Q: The target is holo-[acyl-carrier-protein] synthase from Silvanigrellaceae: MAKKIRIGIDLVNIPRFEKSLTVGNFINKIFHSEEIAYCESKRKNGNASFAARFAAKEAFSKALGTGLYSQGVGPKDIWIINAVNGRPVLHLSDKMKEILKEQNIKDYDVSLSHHEDYAIANVVLYS

The starting binder is a nanobody: QVQLQESGGGLVQPGGSLRLSCAASGFTSDDYDMSWVRQAPGEGREWVSYIMPVVGRTYYADSVKGRFTIARDNVKNTLYLLMDSLKSDDTAVYYCARDDPESDEVGVLEGIDVWGQGTQVTVSS

Backbone model:
């Protein structure tokens, strides 16, 4: 059985990313409201949670190969909500689902981690 | 006073290269989302490229992806657009733009609060 797998990875420096959080309307430009609610509810590591989700949106874009801000989609069209067991789950807007369908992508998954100064995300797309 | 001043436009043959500059004054460009926008003759304005504040991730319209590069020099407070493999369809007035810090949107014209005067790029054989 032939497997068609696309992988994207992104690494984010948390202290540098934190500076971005303090300028303009950056949070509202990048994050879905559900992500903001989650990350802002955390007493500590909220900024690491933002950074990991930013990394996930970039990793998704790399795996897809089309880049964000293409075909009417942006970072808010890809968002991550934790399941009850704490696992990150990718959610997509209708526009993004249509793009995946055009590229014959049937499924996807994400993993997030952070340590010290870095957050990392890996996205896998299955055809 | 907040200003953006473009330069570097000109006439170039298809396949050629050009580098546009945008000098920012009255504000620190690295604190803002900054964009390049172009307007072809008889057309509406089209978003071309965008660079995020601080973290500096870059994004491109499909029409220019792989051919254009946006960059920022924080020492000179200057934004650049390096254009390679130019086509006749790239003929336009190119504007440097600052996104409104109060806007929720990026990569759209409605989110821009400061415009440069524009510089003409003409690609003809």
């Amino acid at each position: 059985m032939a497997k068609k797998i696309r992988i994207g990875i992104d690494l984010v420096n948390i202290p540098r990313f934190e500076k971005s959080l303090t300028v303009g309307n950056f949070i509202n430009k990048i994050f879905h409201s559900e992500e903001i609610a989650y990350c802002e509810s955390k007493r500590k590591n909220g900024n690491a949670s933002f950074a990991a989700r930013f990394a996930a949106k970039e990793a998704f874009s790399k795996a897809l190969g089309t880049g964000l801000y293409s075909q009417g989609v942006g970072p808010k069209d890809i968002w991550i909500i934790n399941a009850v067991n704490g696992r990150p789950v990718l959610h997509l807007s209708d526009k993004m689902k249509e793009i995946l369908k055009e590229q014959n992508i049937k499924d996807y998954d994400v993993s997030l981690s952070h340590h010290e100064d870095y957050a990392i995300a890996n996205v896998v797309l299955y055809s | 006073q907040v200003q953006l001043q473009e330069s570097g436009g000109g006439l170039v043959q298809p396949g050629g290269s050009l580098r546009l500059s945008c000098a920012a004054s009255g504000f620190t460009s690295d604190d803002y989302d900054m964009s390049w926008v172009r307007q072809a003759p008889g057309e509406g304005r089209e978003w071309v490229s965008y660079i995020m504040p601080v973290v500096g991730r870059t994004y491109y319209a499909d029409s220019v992806k792989g051919r254009f590069t946006i960059a920022r020099d924080n020492v000179k407070n200057t934004l650049y657009l390096l254009m390679d493999s130019l086509k006749s369809d790239d003929t336009a007035v190119y504007y440097c733009a600052r996104d409104d810090p109060e806007s929720d949107e990026v990569g759209v014209l409605e989110g821009i609060d400061v415009w440069g005067q524009g510089t003409q790029v003409t690609v003809s054989s």

Where do they meet?

A: The structures are computational predictions, and every effect described is calculated at the modelled interface, not measured. Numbering runs sequentially along each chain, without an antibody scheme.

The binder's CDR2 lies against a hydrophobic patch formed by target Phe26, Ile30 and Phe54, and reaches the acidic Asp10 and Glu58. CDR1 and CDR3 meet around target Lys29, while target Tyr69 rests against the framework, CDR2 and CDR3. Each mutant is made from, and compared with, the best design so far, called the template.

Q: What does V54L do in CDR2?

A: It ranks far worse. Binder Val54 nestles against target Lys19 and Ser20, with a backbone hydrogen bond to Arg16. The mutant has no reliable placement, which suggests that the longer leucine does not fit so close to the helix.

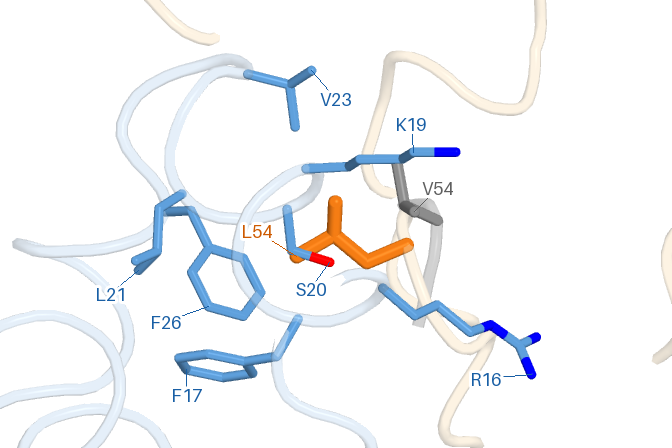
V54L overlaid on the template's pose near target Arg16, Lys19 and Ser20, with the old side chain gray, the new one orange and target residues blue. Each close-up shows one of several predicted models, with close polar atoms joined by dashes; some don't hold up in repeat predictions, and the text doesn't count them.

Q: And D31M+P53I, across CDR1 and CDR2?

A: Computed binding goes down. Binder Asp31 only grazes target Val23, whereas Pro53 sits against target Val23 and Phe26 and hydrogen-bonds through its backbone to Ser20. Proline's rigidity may shape this loop, but the mutant's pose is uncertain and neither swap is isolated.

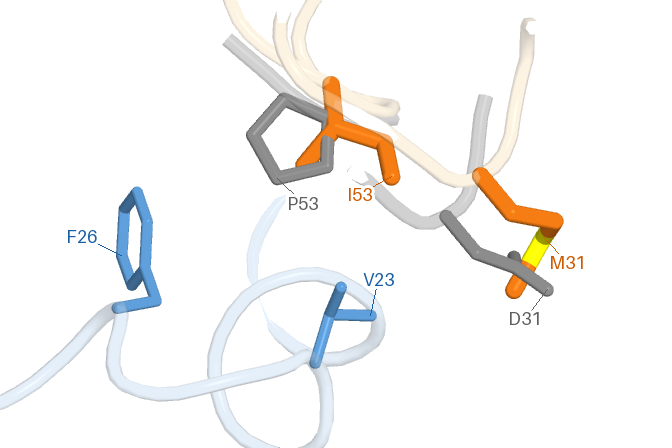
D31M+P53I beside target Val23 and Phe26.

Q: How about D99E+D100A+D104T in CDR3?

A: The rank is about the same, so the template stays. Binder Glu99 brushes target Lys29 as Asp99 does, and Ala100 loses a backbone hydrogen bond to that lysine. Thr104 trades a hydrogen bond to target Asn25 for a backbone one to Lys76. With small shifts elsewhere, gains and losses may cancel.

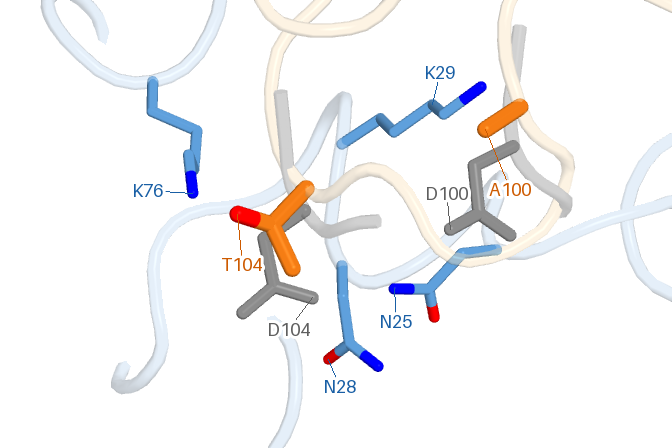
D100A and D104T with target Asn25, Lys29 and Lys76.

Q: What happens with R57Y in CDR2?

A: This swap is expected to reduce affinity. Binder Arg57 forms salt bridges with target Asp10 and Glu58, hydrogen-bonds to the Leu11 backbone and lies against Phe54. No dependable pose emerges with tyrosine, plausibly because a neutral ring cannot satisfy two carboxylates.

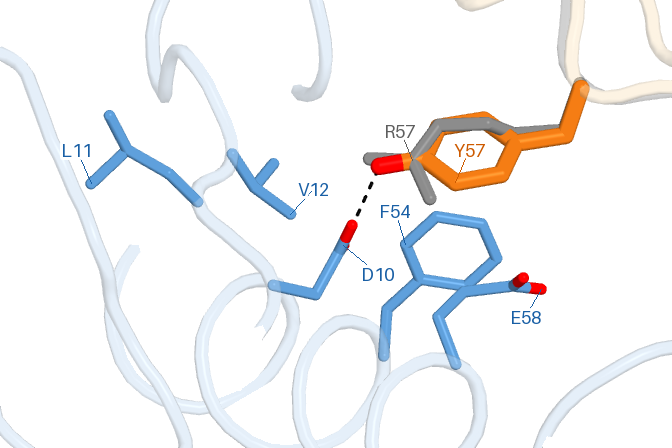
R57Y with target Asp10, Leu11, Phe54 and Glu58.

Q: And G111A in CDR3?

A: It ranks better and becomes the template. Neither glycine nor alanine here keeps contact with the target, but binder Asp99 gains a salt bridge to target Lys29. Alanine allows fewer backbone conformations, so it may steady the loop in a useful shape.

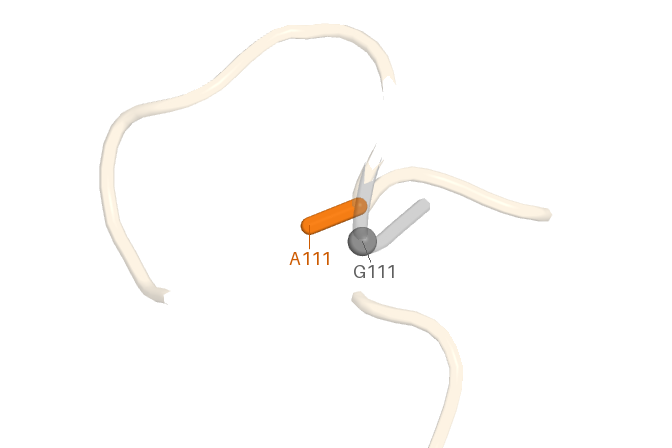
G111A, with no target residue close enough to draw.

Q: What about Y50K+P53S+R57Y, all in CDR2?

A: Computed binding goes down sharply, and the pose is unresolved. The swaps remove binder Tyr50 from target Tyr69, Pro53 from target Val23 and Phe26, and Arg57 from the acidic pair. Hydrophobic packing and charge pairing probably both suffer, though their shares are unknown.

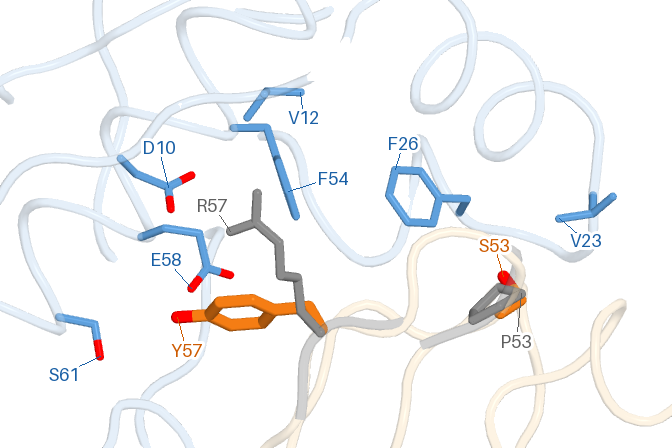
P53S and R57Y overlaid on the template's pose near target Asp10, Val23, Phe26 and Glu58.

Q: How does V54L+R57N fare?

A: It ranks far worse, with no trustworthy pose. Leucine at binder position 54 is already costly alone. Asparagine is also short and uncharged, so it seems unlikely to bridge target Asp10 and Glu58 as arginine does.

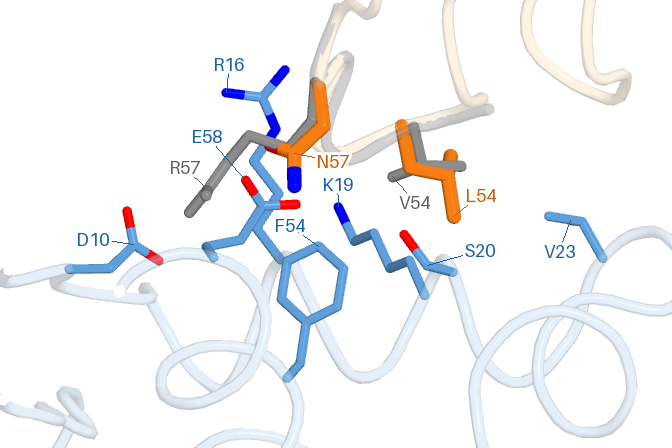
V54L+R57N overlaid on the template's pose near target Asp10, Lys19, Ser20 and Glu58.

Q: And R57N+D104T?

A: The pair is expected to hurt badly. In the template, Arg57 holds the target's acidic pair and Asp104 hydrogen-bonds to target Asn25; the mutant's contacts cannot be assigned. Since Thr104 is tolerated in the earlier CDR3 mutant, losing arginine is the likelier cause.

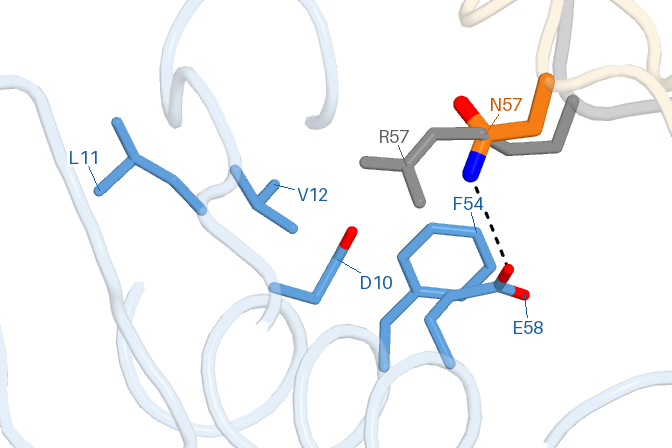
R57N among target Asp10, Phe54 and Glu58.

Q: What does D31L+V55I+D104N do, with one swap in each CDR?

A: It is expected to enhance affinity, and all three swaps enter the template. Binder Leu31 rests on target Val23, which aspartate hardly reaches. Ile55 contacts target Phe17 and Phe54 where valine meets Phe17 and Phe26, and keeps the backbone bond to Ser20. Asn104 retains the hydrogen bond to target Asn25 and adds a backbone one to Lys76. Any of these could contribute.

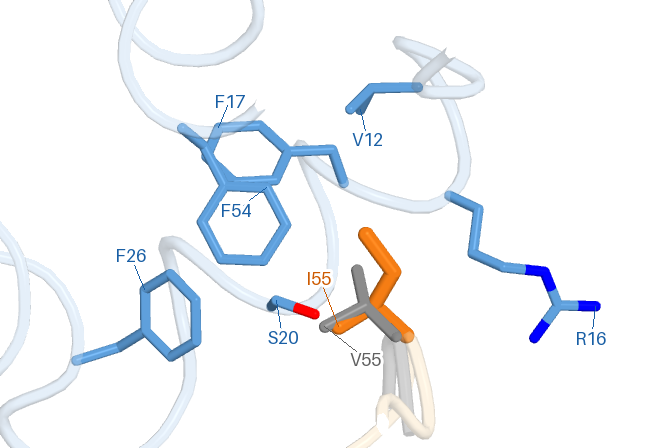
V55I with target Phe17, Ser20, Phe26 and Phe54.

Q: What if I55V+N104D reverses two of them?

A: That ranks worse. Binder Val55 touches target Phe26 and Phe54 but not Phe17, and Asp104 loses the backbone bond to target Lys76. At least one of these positions matters, perhaps because isoleucine's extra carbon fills the aromatic patch more fully.

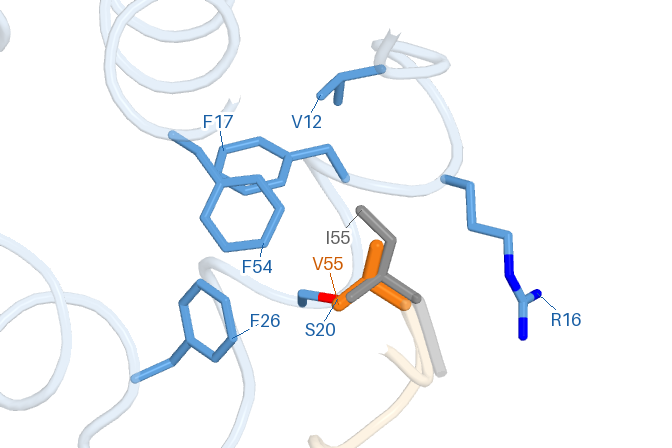
I55V near target Phe17, Phe26 and Phe54.

Q: And the other reversal, L31D?

A: Computed binding hardly moves, and the template keeps Leu31. Binder Asp31 makes only glancing contact with target Val23, while binder Val54 picks up packing there. The earlier gain therefore seems to come from position 55, position 104 or both.

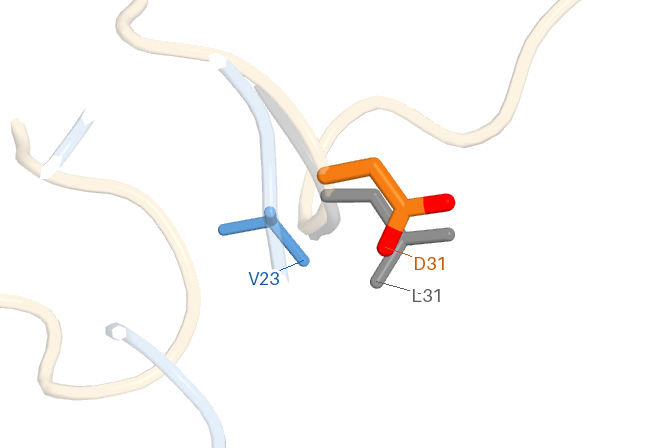
L31D beside target Val23.

Q: How about N104D+G107F in CDR3?

A: Computed binding goes up, making this the template. Binder Gly107 has no lasting contact, but Phe107 lies against target Tyr69 and Pro75, two rings that suit an aromatic partner. Asp104 keeps the backbone bond to target Lys76 and exchanges the Asn25 hydrogen bond for contact with Asn28. Framework Lys65 also gains a hydrogen bond to the target's Gly65 backbone. Phenylalanine is a plausible source of the gain, though it is not isolated.

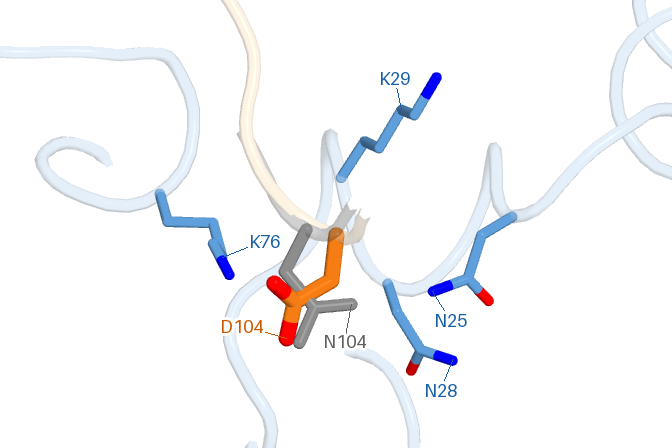
N104D with target Asn25, Asn28 and Lys76.

Q: What comes of L31D+F107P?

A: The mutant ranks worse. Binder Pro107 keeps contact with target Tyr69 but loses Pro75, and framework Lys65 loses its bond to target Gly65. Binder Tyr50 and Val106 settle onto Tyr69 without making up the difference. Position 31 only skims the target either way and L31D alone is neutral earlier, so the missing aromatic ring probably matters more.

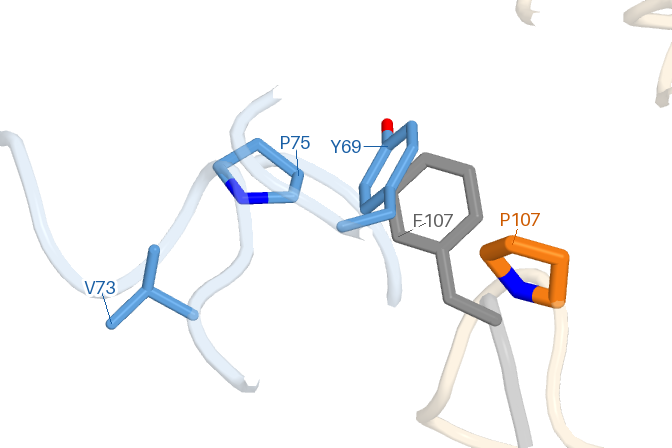
F107P with target Tyr69, Val73 and Pro75.

Q: And I55V+D100W+S103N?

A: These swaps are expected to reduce affinity greatly. Binder Ile55 fits against target Phe17 and Ser20, while Asp100 and Ser103 lightly touch target Lys29. A smaller residue in the patch and a bulky tryptophan in CDR3 could both hurt, but without a credible pose the cause stays open.

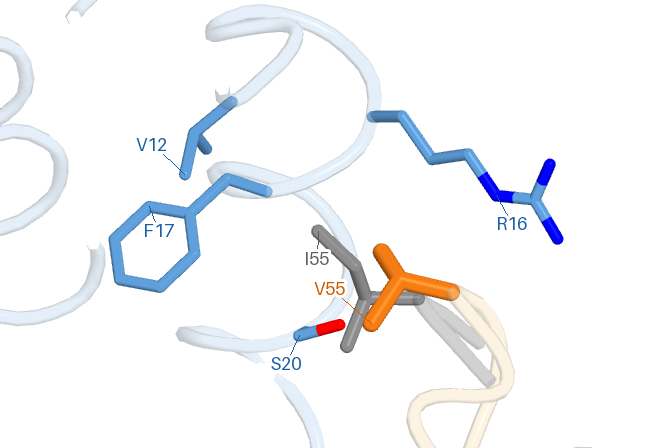
I55V overlaid on the template's pose near target Arg16, Phe17 and Ser20.

Q: What does D33R do in CDR1?

A: It ranks far worse. Binder Asp33 forms a salt bridge with target Lys29, and the arginine mutant cannot be placed with confidence. A long, positive side chain here probably repels or crowds the lysine.

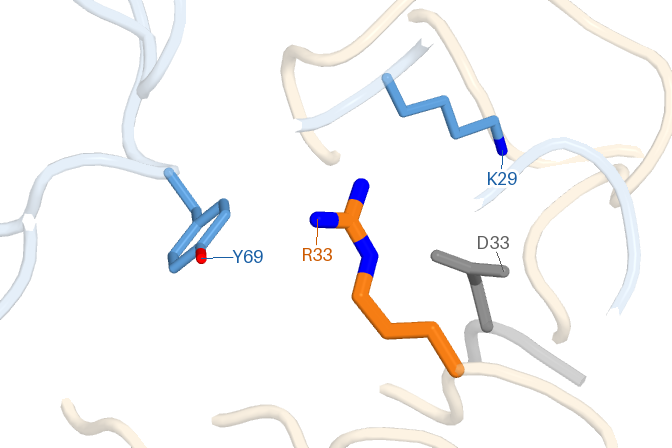
D33R near target Lys29 and Tyr69.

Q: How does M52V+V54M+D100Y compare?

A: Computed binding drops steeply, leaving no clear pose. Binder Met52 spans target Phe26, Ile30 and Phe54, a reach that valine probably lacks. Met54 may crowd the helix at target Lys19 and Ser20, as suspected for leucine, and Tyr100 adds bulk near target Lys29. The three effects cannot be separated.

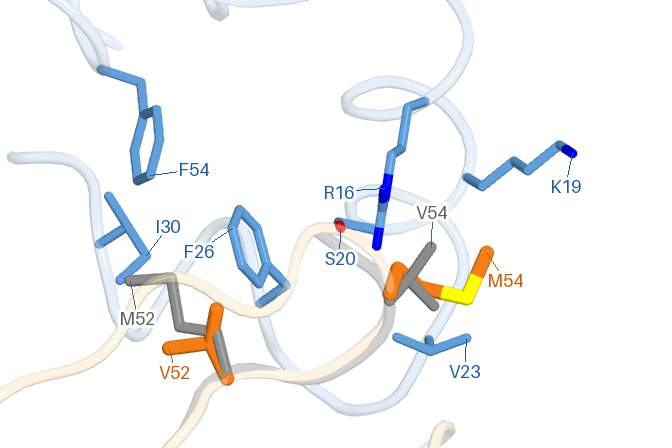
M52V and V54M overlaid on the template's pose near target Lys19, Ser20, Phe26, Ile30 and Phe54.

Q: What about D30P in CDR1?

A: It is expected to hurt. Neither residue holds a contact with the target, yet framework Asp62 and Lys65 lose their hydrogen bonds to target Ser70 and Gly65. Local contacts do not explain this; proline may reshape the loop and shift how the nanobody sits.

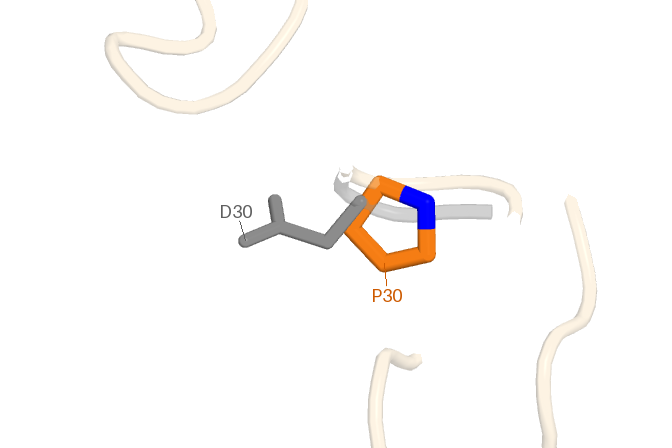
D30P, with no target residue near enough to show.

Q: And D33G?

A: It ranks better and is carried forward. Binder Gly33 gives up the salt bridge to target Lys29, but binder Asp100, Ser103 and Glu105 each gain a backbone hydrogen bond to that lysine. Removing the side chain may let CDR3 close around it. This also suggests that arginine's penalty comes from its charge or bulk more than from the lost salt bridge.

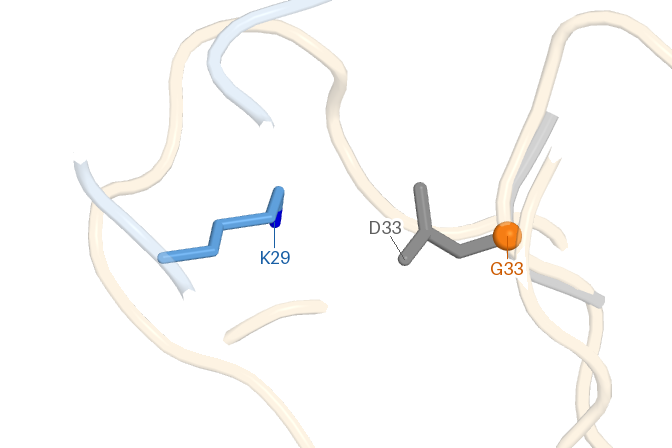
D33G beside target Lys29.

Q: Which design ranks best overall?

A: The one carrying D31L+D33G+V55I+G107F+G111A, which ranks far better than the start and has a confidently predicted interface: QVQLQESGGGLVQPGGSLRLSCAASGFTSDLYGMSWVRQAPGEGREWVSYIMPVIGRTYYADSVKGRFTIARDNVKNTLYLLMDSLKSDDTAVYYCARDDPESDEVFVLEAIDVWGQGTQVTVSS

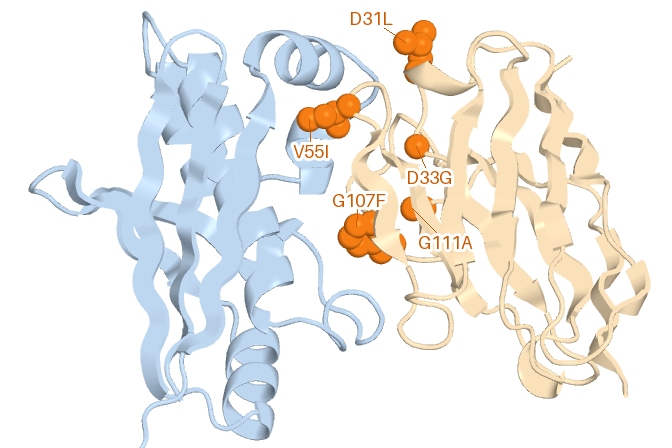
The final complex, with the target pale blue, the binder pale orange and side chains that differ from the start as orange spheres.

Q: So what does this target want from a binder?

A: The predictions favor a closely fitted hydrophobic CDR2, with Met52, Pro53 and Ile55 on the target's phenylalanine-rich patch and a compact Val54 against the helix. Next to these, binder Arg57 supplies a long, positive side chain for target Asp10 and Glu58, and binder Tyr59 also hydrogen-bonds to Glu58.

Around target Lys29, they favor glycine at binder position 33, with Asp99 and the CDR3 backbone holding the lysine. They also favor an aromatic residue at binder position 107, against target Tyr69 and Pro75, and alanine at 111, apparently for loop shape. Binder position 31 accepts leucine or aspartate.

The changes to avoid in the binder, by these predictions, are replacing Arg57, lengthening Val54, and putting arginine at 33 or proline at 30. Large aromatics at 100 are also suspect, though they appear only alongside other swaps.